# Reading a nanobody interface with a DUF2442 protein

The target is a DUF2442 domain-containing protein from Gammaproteobacteria, and the sequence used here may be just one domain of it.

Target sequence: MKLKCFEHLEGYRFMLTFENGEIKQADLQELIGAYVAPDALSTARINPEWECLEFNDGMVDIEPKTLYRYATAAESRQAA

The binder is a nanobody (VHH) of 121 residues.

Starting design: EVQLVESGGGLVQAGGSLRLSCAASGRTFSISRMGWFRQAPGKERTFVARIKWSSGSTYYADSVKGRFTISRDNAKNTVYLQMNSLKPEDTAIYYCAARDNEEYSVVYAYWGQGTQVTVSS

Computed backbone of the complex, before any changes:
């Protein structure tokens, strides 16, 4: 599983597009909020070789598989 | 529960080479990746190089590509940073860091004390 692209929405919310074509909206606060301050969210980027979502020049990075699981779990809680 | 110890720092002339080592101990079976970071005087700590423990896949900061090589020895739980063609701009404290394999781990939770590298012109 790889992250194809992302869009920063509002607060810690992101729109995430995965290589399998799925598009998921997730609030990343629980995952990164203790490590990435709100004003550092603009440092978000996809690492060109590992294709992970990074913040703070790689000090914080999220494996695409972890990001997919996190976003999927958030959808399941909402749908339930 | 993971301890990291760096070694190999020192003073070297510009154009020279150094090899840093970082030995991991403790709960080393839980390490998913290790990396090298550096902090120059008066600046923030910045990424240098990292390696995925399972696959050996590497990634480098643009400023060190082609000059630095990260490698690992799984039997010794050790990573190395081979630094070639050193420049005065590489002068910094170099830190080894490790990240565990917990599902939602997103940071390097374990850090060494650092080793000084000084490159004279």
């Amino acid at each position: 599983m790889k992250l194809k692209c992302f869009e920063h929405l509002e607060g810690y919310r992101f729109m995430l597009t995965f290589e399998n074509g799925e598009i998921k909206q997730a609030d990343l606060q629980e995952l990164i909020g203790a490590y990435v301050a709100p004003d550092a969210l603009s440092t978000a980027r996809i690492n060109p070789e590992w294709e992970c979502l990074e913040f703070n020049d790689g000090m914080v990075d999220i494996e695409p598989k972890t990001l997919y699981r996190y976003a999927t779990a958030a959808e399941s809680r909402q749908a339930a | 529960e993971v301890q990291l110890v760096e070694s190999g720092g020192g003073l070297v002339q510009a154009g020279g080479s150094l090899r840093l080592s970082c030995a991991a101990s403790g709960r080393t079976f839980s390490i998913s990746r290790m990396g090298w970071f550096r902090q120059a005087p008066g600046k923030e700590r910045t990424f240098v190089a990292r390696i995925k423990w399972s696959s050996g896949s590497t990634y480098y900061a643009d400023s060190v590509k082609g000059r630095f090589t990260i490698s690992r020895d799984n039997a010794k739980n050790t990573v190395y940073l081979q630094m070639n063609s050193l420049k005065p701009e590489d002068t910094a404290i170099y830190y080894c860091a490790a990240r565990d394999n917990e599902e939602y781990s997103v940071v390097y939770a374990y850090w060494g004390q650092g080793t000084q590298v000084t490159v004279s012109s």

The site on the target spans helices (L31, I32, T66, R69, Y70), strands (N47, E54, M59 to I62) and loops (Y35, E49, W50, D57, G58, E63). At the start, the binder's CDR1 and CDR2 loops face the area around target W50, while CDR3 runs past target D61 to the helices. Residues are numbered sequentially along each chain, without an antibody numbering scheme.

Every structure here, and every verdict on whether binding rises, falls or holds, comes from computation rather than measurement. Each round is compared with the working design, the best one up to that point.

## 1. R50K and R99L

What happens when binder R50 in CDR2 becomes lysine and R99 in CDR3 becomes leucine?

Prediction: Affinity increases, and this variant becomes the working design.

K50 does what the arginine did, packing on target W50 and forming salt bridges with E54 and D61. L99 gives up the arginine's salt bridge and hydrogen bond to target D61 and only grazes it. Meanwhile, binder R33 settles against target D61 and E63, and binder Y108 gains a backbone hydrogen bond with M59, although hydrogen bonds from binder S57 and E103 disappear. Less crowding of positive charges around D61 may help, but neither substitution can be credited alone.

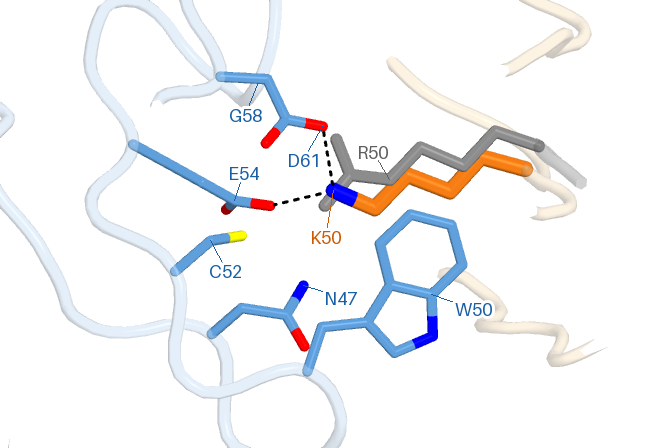
R50K near target W50, E54 and D61, with the old side chain gray, the new one orange and target residues blue. Only one of the repeated predictions is pictured each time, with dashes for its possible hydrogen bonds; a bond that most other predictions lack is treated as absent in the text.

## 2. V107W

How does the design respond to tryptophan in place of V107 in CDR3?

Prediction: Affinity decreases, so valine stays.

Valine packs on target Y35, and tryptophan extends that contact to M59 and V60. Next door, however, binder Y108 loses its packing and backbone hydrogen bond with M59. The large ring probably gains its contacts at its neighbour's expense.

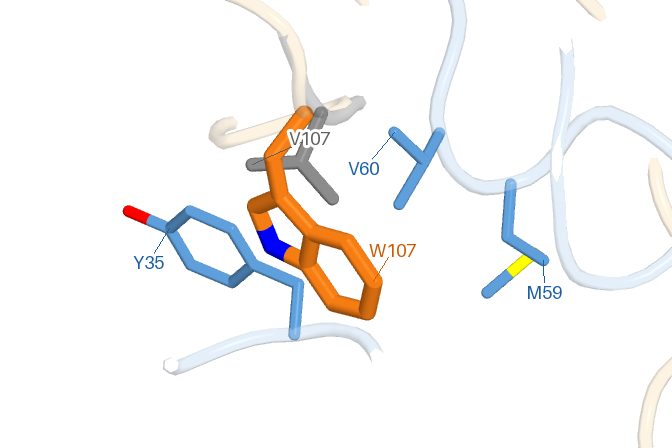
V107W with target Y35, M59 and V60.

## 3. K50N

What follows if binder K50 becomes a shorter, neutral asparagine?

Prediction: This substitution lowers affinity and is set aside.

N50 still packs on target W50, but the salt bridges to E54 and D61 are gone, as is binder T58's backbone hydrogen bond to W50. A regained hydrogen bond from binder S57 does not compensate. This acidic patch appears to need a positive charge that can reach it.

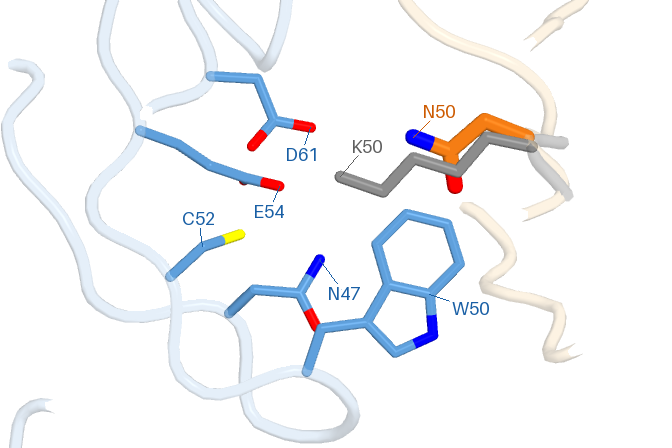
K50N with target W50, E54 and D61.

## 4. T58I

Does isoleucine at position 58 of CDR2 change anything?

Prediction: Affinity is about the same, and the working design keeps threonine.

The backbone hydrogen bond from T58 to target W50 gives way to a faint contact. Binder K52 gains a salt bridge to target E63, while binder Y108 loses its backbone bond with M59. These changes may roughly cancel.

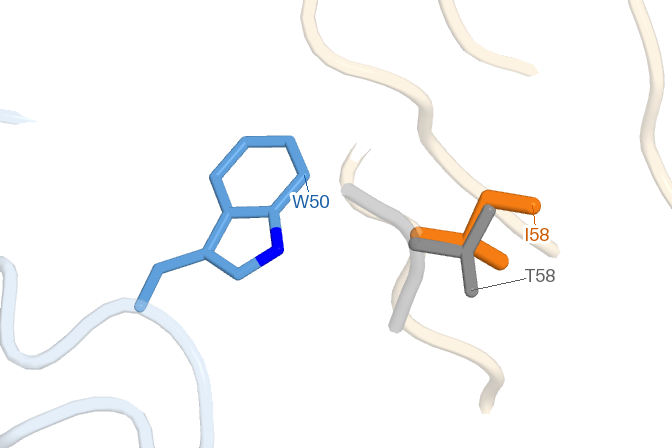
T58I beside target W50.

## 5. K52L and E103Q

What comes of removing charges from binder K52 in CDR2 and E103 in CDR3?

Prediction: Affinity holds roughly steady, and neither substitution is adopted.

Leucine packs on target W50 as lysine did. Glutamine loses the glutamate's salt bridge to target R69, and binder Y108 again loses its backbone bond with M59. Neither charge seems essential, although the pair could conceal opposing effects.

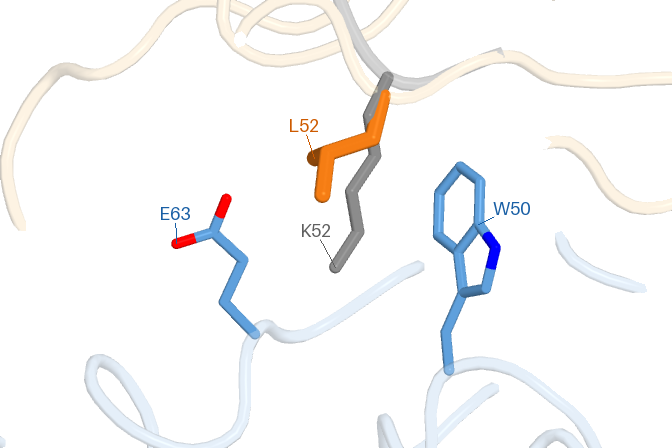
K52L with target W50 and E63.

## 6. T58I and V106T

How does T58I fare alongside threonine at position 106 of CDR3?

Prediction: The pair decreases affinity and is dropped.

I58 again loses the backbone bond to target W50. V106 sits among target L31, Y35, V60 and I62. Threonine keeps the backbone bond with D61 and adds a hydrogen bond to the L31 backbone, but stops packing on Y35 and V60. Since T58I alone is neutral, the likelier cause is a polar hydroxyl in a hydrophobic pocket.

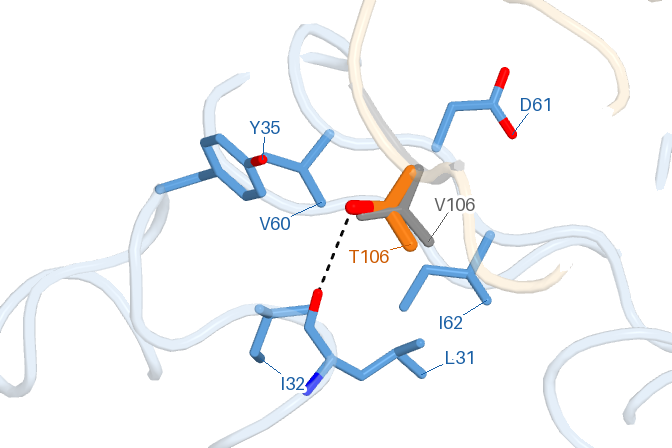
V106T among target L31, Y35, V60 and I62.

## 7. K50F

What does an aromatic ring do at binder position 50?

Prediction: Affinity falls sharply, so lysine remains.

The variant cannot be placed on the target with confidence, leaving no new contacts to read. Phenylalanine cannot replace lysine's salt bridges to target E54 and D61, and its rigid bulk may also fit poorly beside W50.

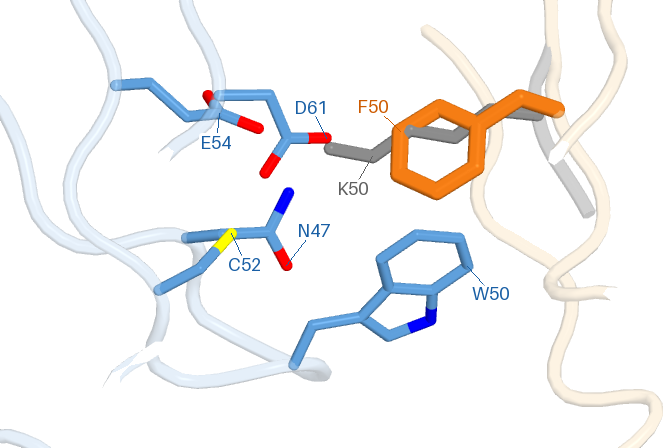
K50F laid onto the earlier design's pose, near target W50, E54 and D61.

## 8. Y59R and Y104K

What if binder Y59 in CDR2 and Y104 in CDR3 both become positively charged?

Prediction: There is a large decrease in affinity, and both tyrosines stay.

In the working design, Y59 lies on target N47, P48, E49 and W50, and Y104 on L31, T66 and Y70. The variant yields no reliable binding arrangement. Disturbing both ends of the interface may be too much, but the blame cannot be divided.

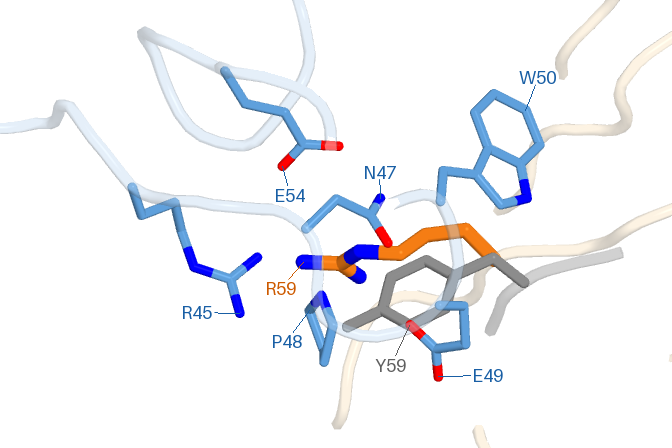
Y59R near target N47, P48, E49 and W50.

## 9. E103Y and V107Y

What is the effect of tyrosines at CDR3 positions 103 and 107?

Prediction: Affinity goes down, and the working design is unchanged.

Y103 loses the salt bridge to target R69 and finds no lasting contact. Y107 reaches beyond target Y35 to M59, while binder Y108 loses its backbone bond with M59. The echo of V107W suggests that large rings suit position 107 poorly, though E103Y may contribute.

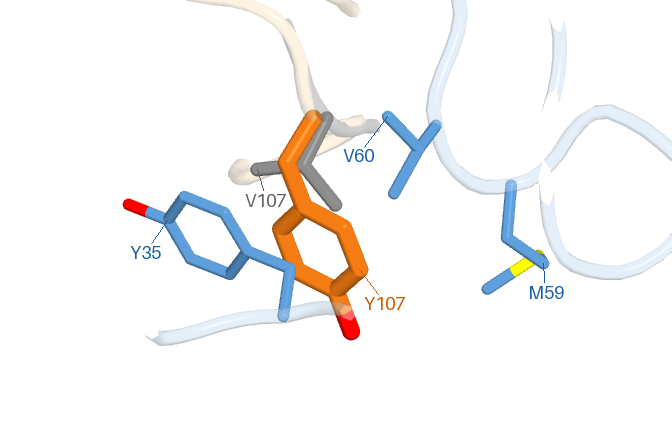
V107Y with target Y35, M59 and V60.

## 10. S57F and Y104D

How do phenylalanine at CDR2 position 57 and aspartate at CDR3 position 104 perform together?

Prediction: Together they reduce affinity, so neither is kept.

F57 packs on target W50, which serine hardly reaches here. D104 keeps contact with target T66 and forms a salt bridge with R69, but abandons L31 and Y70. The lost aromatic packing plausibly outweighs the gains, although S57F is not tested alone.

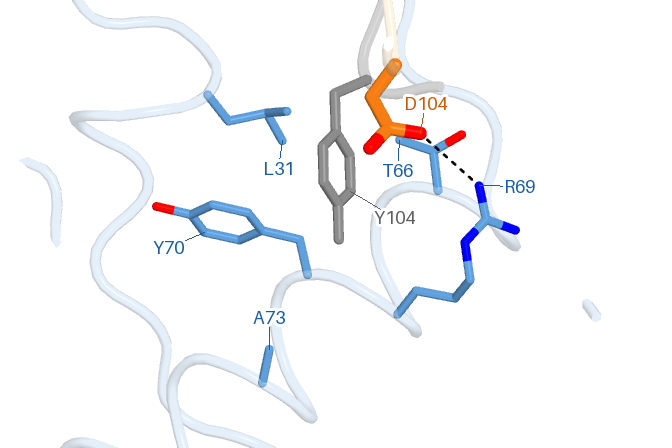
Y104D with target L31, T66, R69 and Y70.

## 11. L99R and Y104L

What happens in CDR3 when arginine returns to position 99 and Y104 becomes leucine?

Prediction: Affinity decreases, and L99 and Y104 are retained.

R99 recovers its salt bridge and hydrogen bond to target D61, but binder R33's packing on D61 and E63 and binder Y108's backbone bond with M59 are lost, reversing shifts from round 1. L104 only brushes target L31 and T66, so being hydrophobic seems insufficient there. Either substitution could account for the decline.

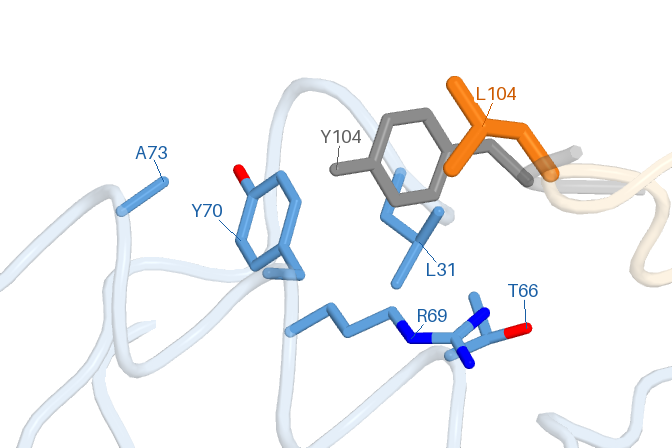
Y104L with target L31, T66 and Y70.

## 12. E103I

Does it matter if binder E103 becomes isoleucine?

Prediction: Affinity is essentially unchanged, and glutamate stays.

The salt bridge to target R69 is replaced by packing, and binder Y104 also leans on R69. As round 5 suggests, this charge pair appears dispensable, perhaps because water competes for it.

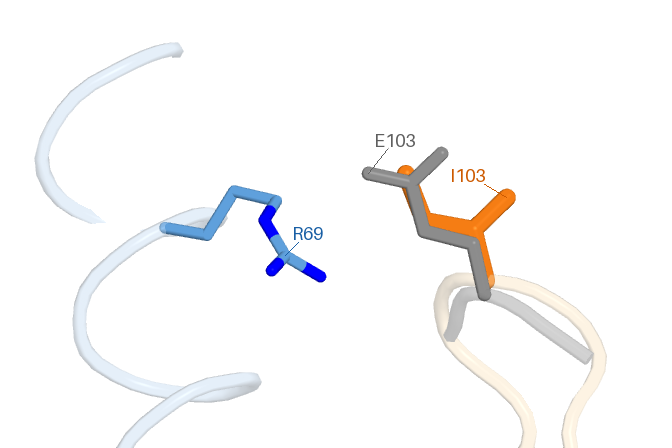
E103I beside target R69.

## 13. Y108F

What results from removing the hydroxyl of binder Y108 in CDR3?

Prediction: Affinity rises, and F108 joins the working design.

Both rings pack on target M59, and both residues make the same backbone hydrogen bond with it, so the contacts do not explain the gain. One possibility is that a less polar ring is easier to bury beside methionine.

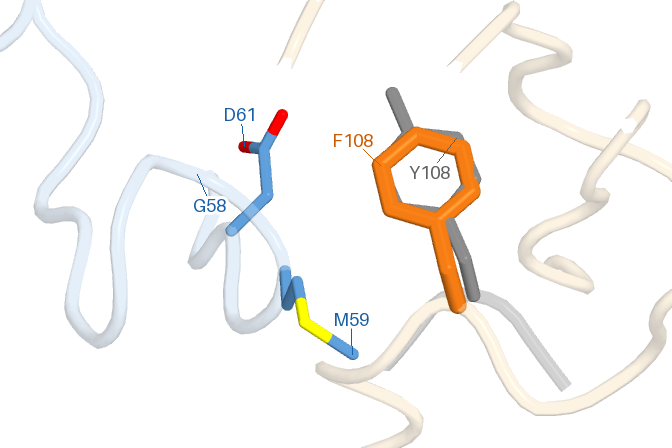
Y108F with target G58, M59 and D61.

## 14. R33Q

How does glutamine compare with arginine at position 33 of CDR1?

Prediction: The substitution leaves affinity about level and is not carried forward.

Q33 still packs on target W50 and replaces the salt bridges to D61 and E63 with hydrogen bonds. Binder W111 loses its contact with target M59. A neutral hydrogen-bond donor seems adequate here, unlike the asparagine at position 50.

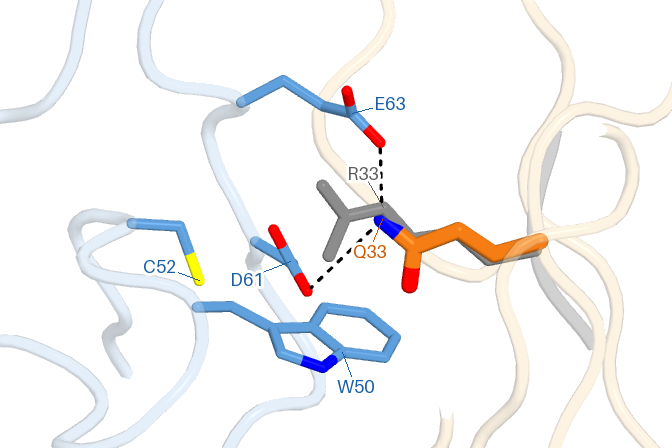
R33Q with target W50, D61 and E63.

## 15. K50R and K52R

What if the CDR2 lysines at positions 50 and 52 both become arginine?

Prediction: Affinity drops steeply, and the lysines remain.

R50 keeps the salt bridges to target E54 and D61 and adds a hydrogen bond to the G58 backbone. R52 gains a salt bridge to E63. Around target W50, binder T58 loses a hydrogen bond and S57 gains one. These contacts do not explain so large a decline. Bulky arginines might crowd binder R33, but neither substitution is isolated.

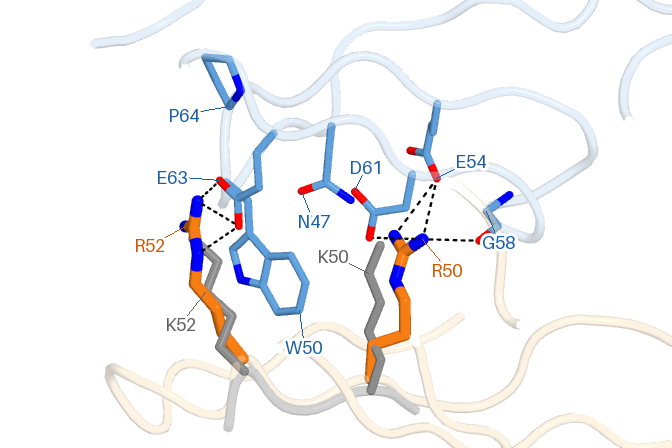
K50R and K52R with target W50, E54, G58, D61 and E63.

## 16. Y104V

What does valine alone do at binder position 104?

Prediction: A decrease in affinity leaves tyrosine in place.

Y104 now packs on target L31, T66, R69 and Y70, whereas valine holds no persistent contact. This single substitution supports what the paired ones suggest: the helical surface seems to need a broad side chain with enough reach.

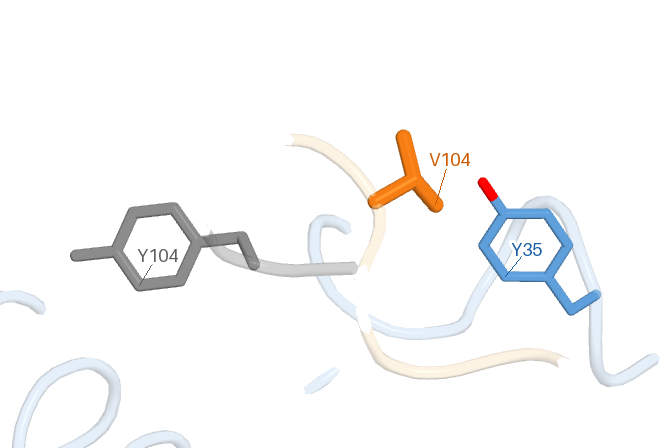
Y104V with target Y35, the old binder laid onto the new pose.

## 17. Y59T

How does threonine fare in place of binder Y59 in CDR2?

Prediction: Affinity increases, and T59 enters the working design.

Threonine gives up contact with target P48 but still packs on N47, E49 and W50, and it adds hydrogen bonds to N47 and E49. Binder S57 also regains its hydrogen bond to W50. A short side chain probably puts its hydroxyl where this polar edge can use it.

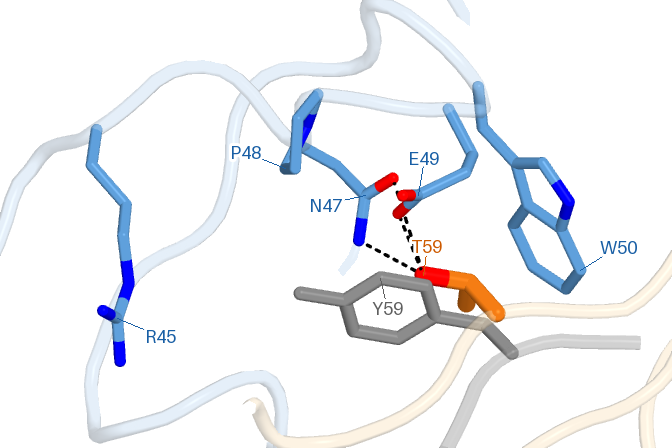
Y59T with target N47, P48, E49 and W50.

## 18. V106I

What happens when binder V106 grows by one carbon to isoleucine?

Prediction: Affinity declines, so valine is kept.

I106 preserves valine's contacts and also reaches target I32, but binder T58 loses its backbone bond to W50. The pocket may already be full, so that extra bulk shifts the binder.

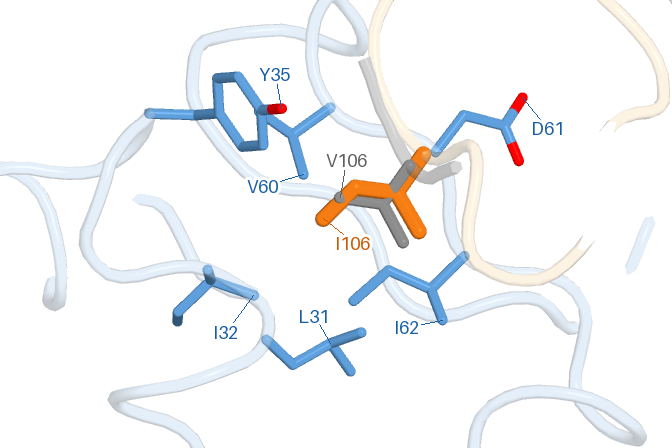
V106I among target L31, I32, Y35, V60 and I62.

## The resulting design

The best design overall comes from round 17 and carries R50K, Y59T, R99L and Y108F. Its predicted affinity is far higher than that of the starting design, and its modelled interface is moderately confident.

Final design: EVQLVESGGGLVQAGGSLRLSCAASGRTFSISRMGWFRQAPGKERTFVAKIKWSSGSTTYADSVKGRFTISRDNAKNTVYLQMNSLKPEDTAIYYCAALDNEEYSVVFAYWGQGTQVTVSS

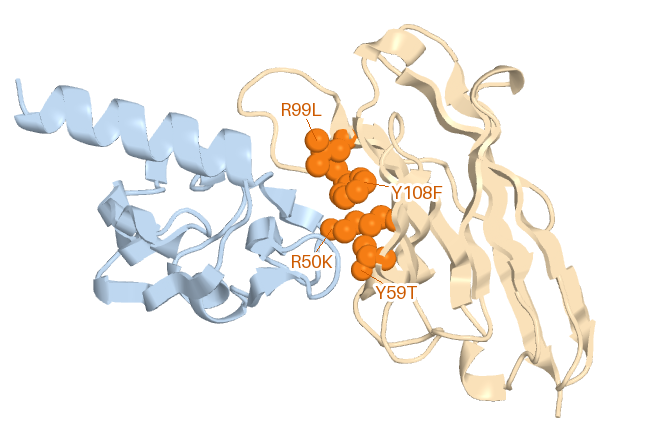
The whole final complex, with the target pale blue, the binder pale orange and side chains that differ from the start as orange spheres.

## What this target wants

Around target W50, E54 and D61, the predictions favor lysine at binder position 50, accompanied by leucine at 99. Position 33 can serve target D61 and E63 with either arginine or glutamine. At 59, a small, polar threonine suits target N47 and E49.

Along CDR3, they favor tyrosine at 104 against the target's helices, valine at 106 in the hydrophobic pocket, and a compact valine at 107 beside target Y35. Phenylalanine at 108 covers target M59, supported by binder framework residues F37, R45 and W111. The backbones of 106 and 108 pair with target D61 and M59. Binder positions 58 and 103 appear more forgiving.

The predictions argue against removing the charge at 50, placing arginines at both 50 and 52, shrinking 104, making 106 polar or larger, and putting big rings at 107. Added contacts often accompany lower predicted affinity here, so each needs weighing against what its neighbours lose.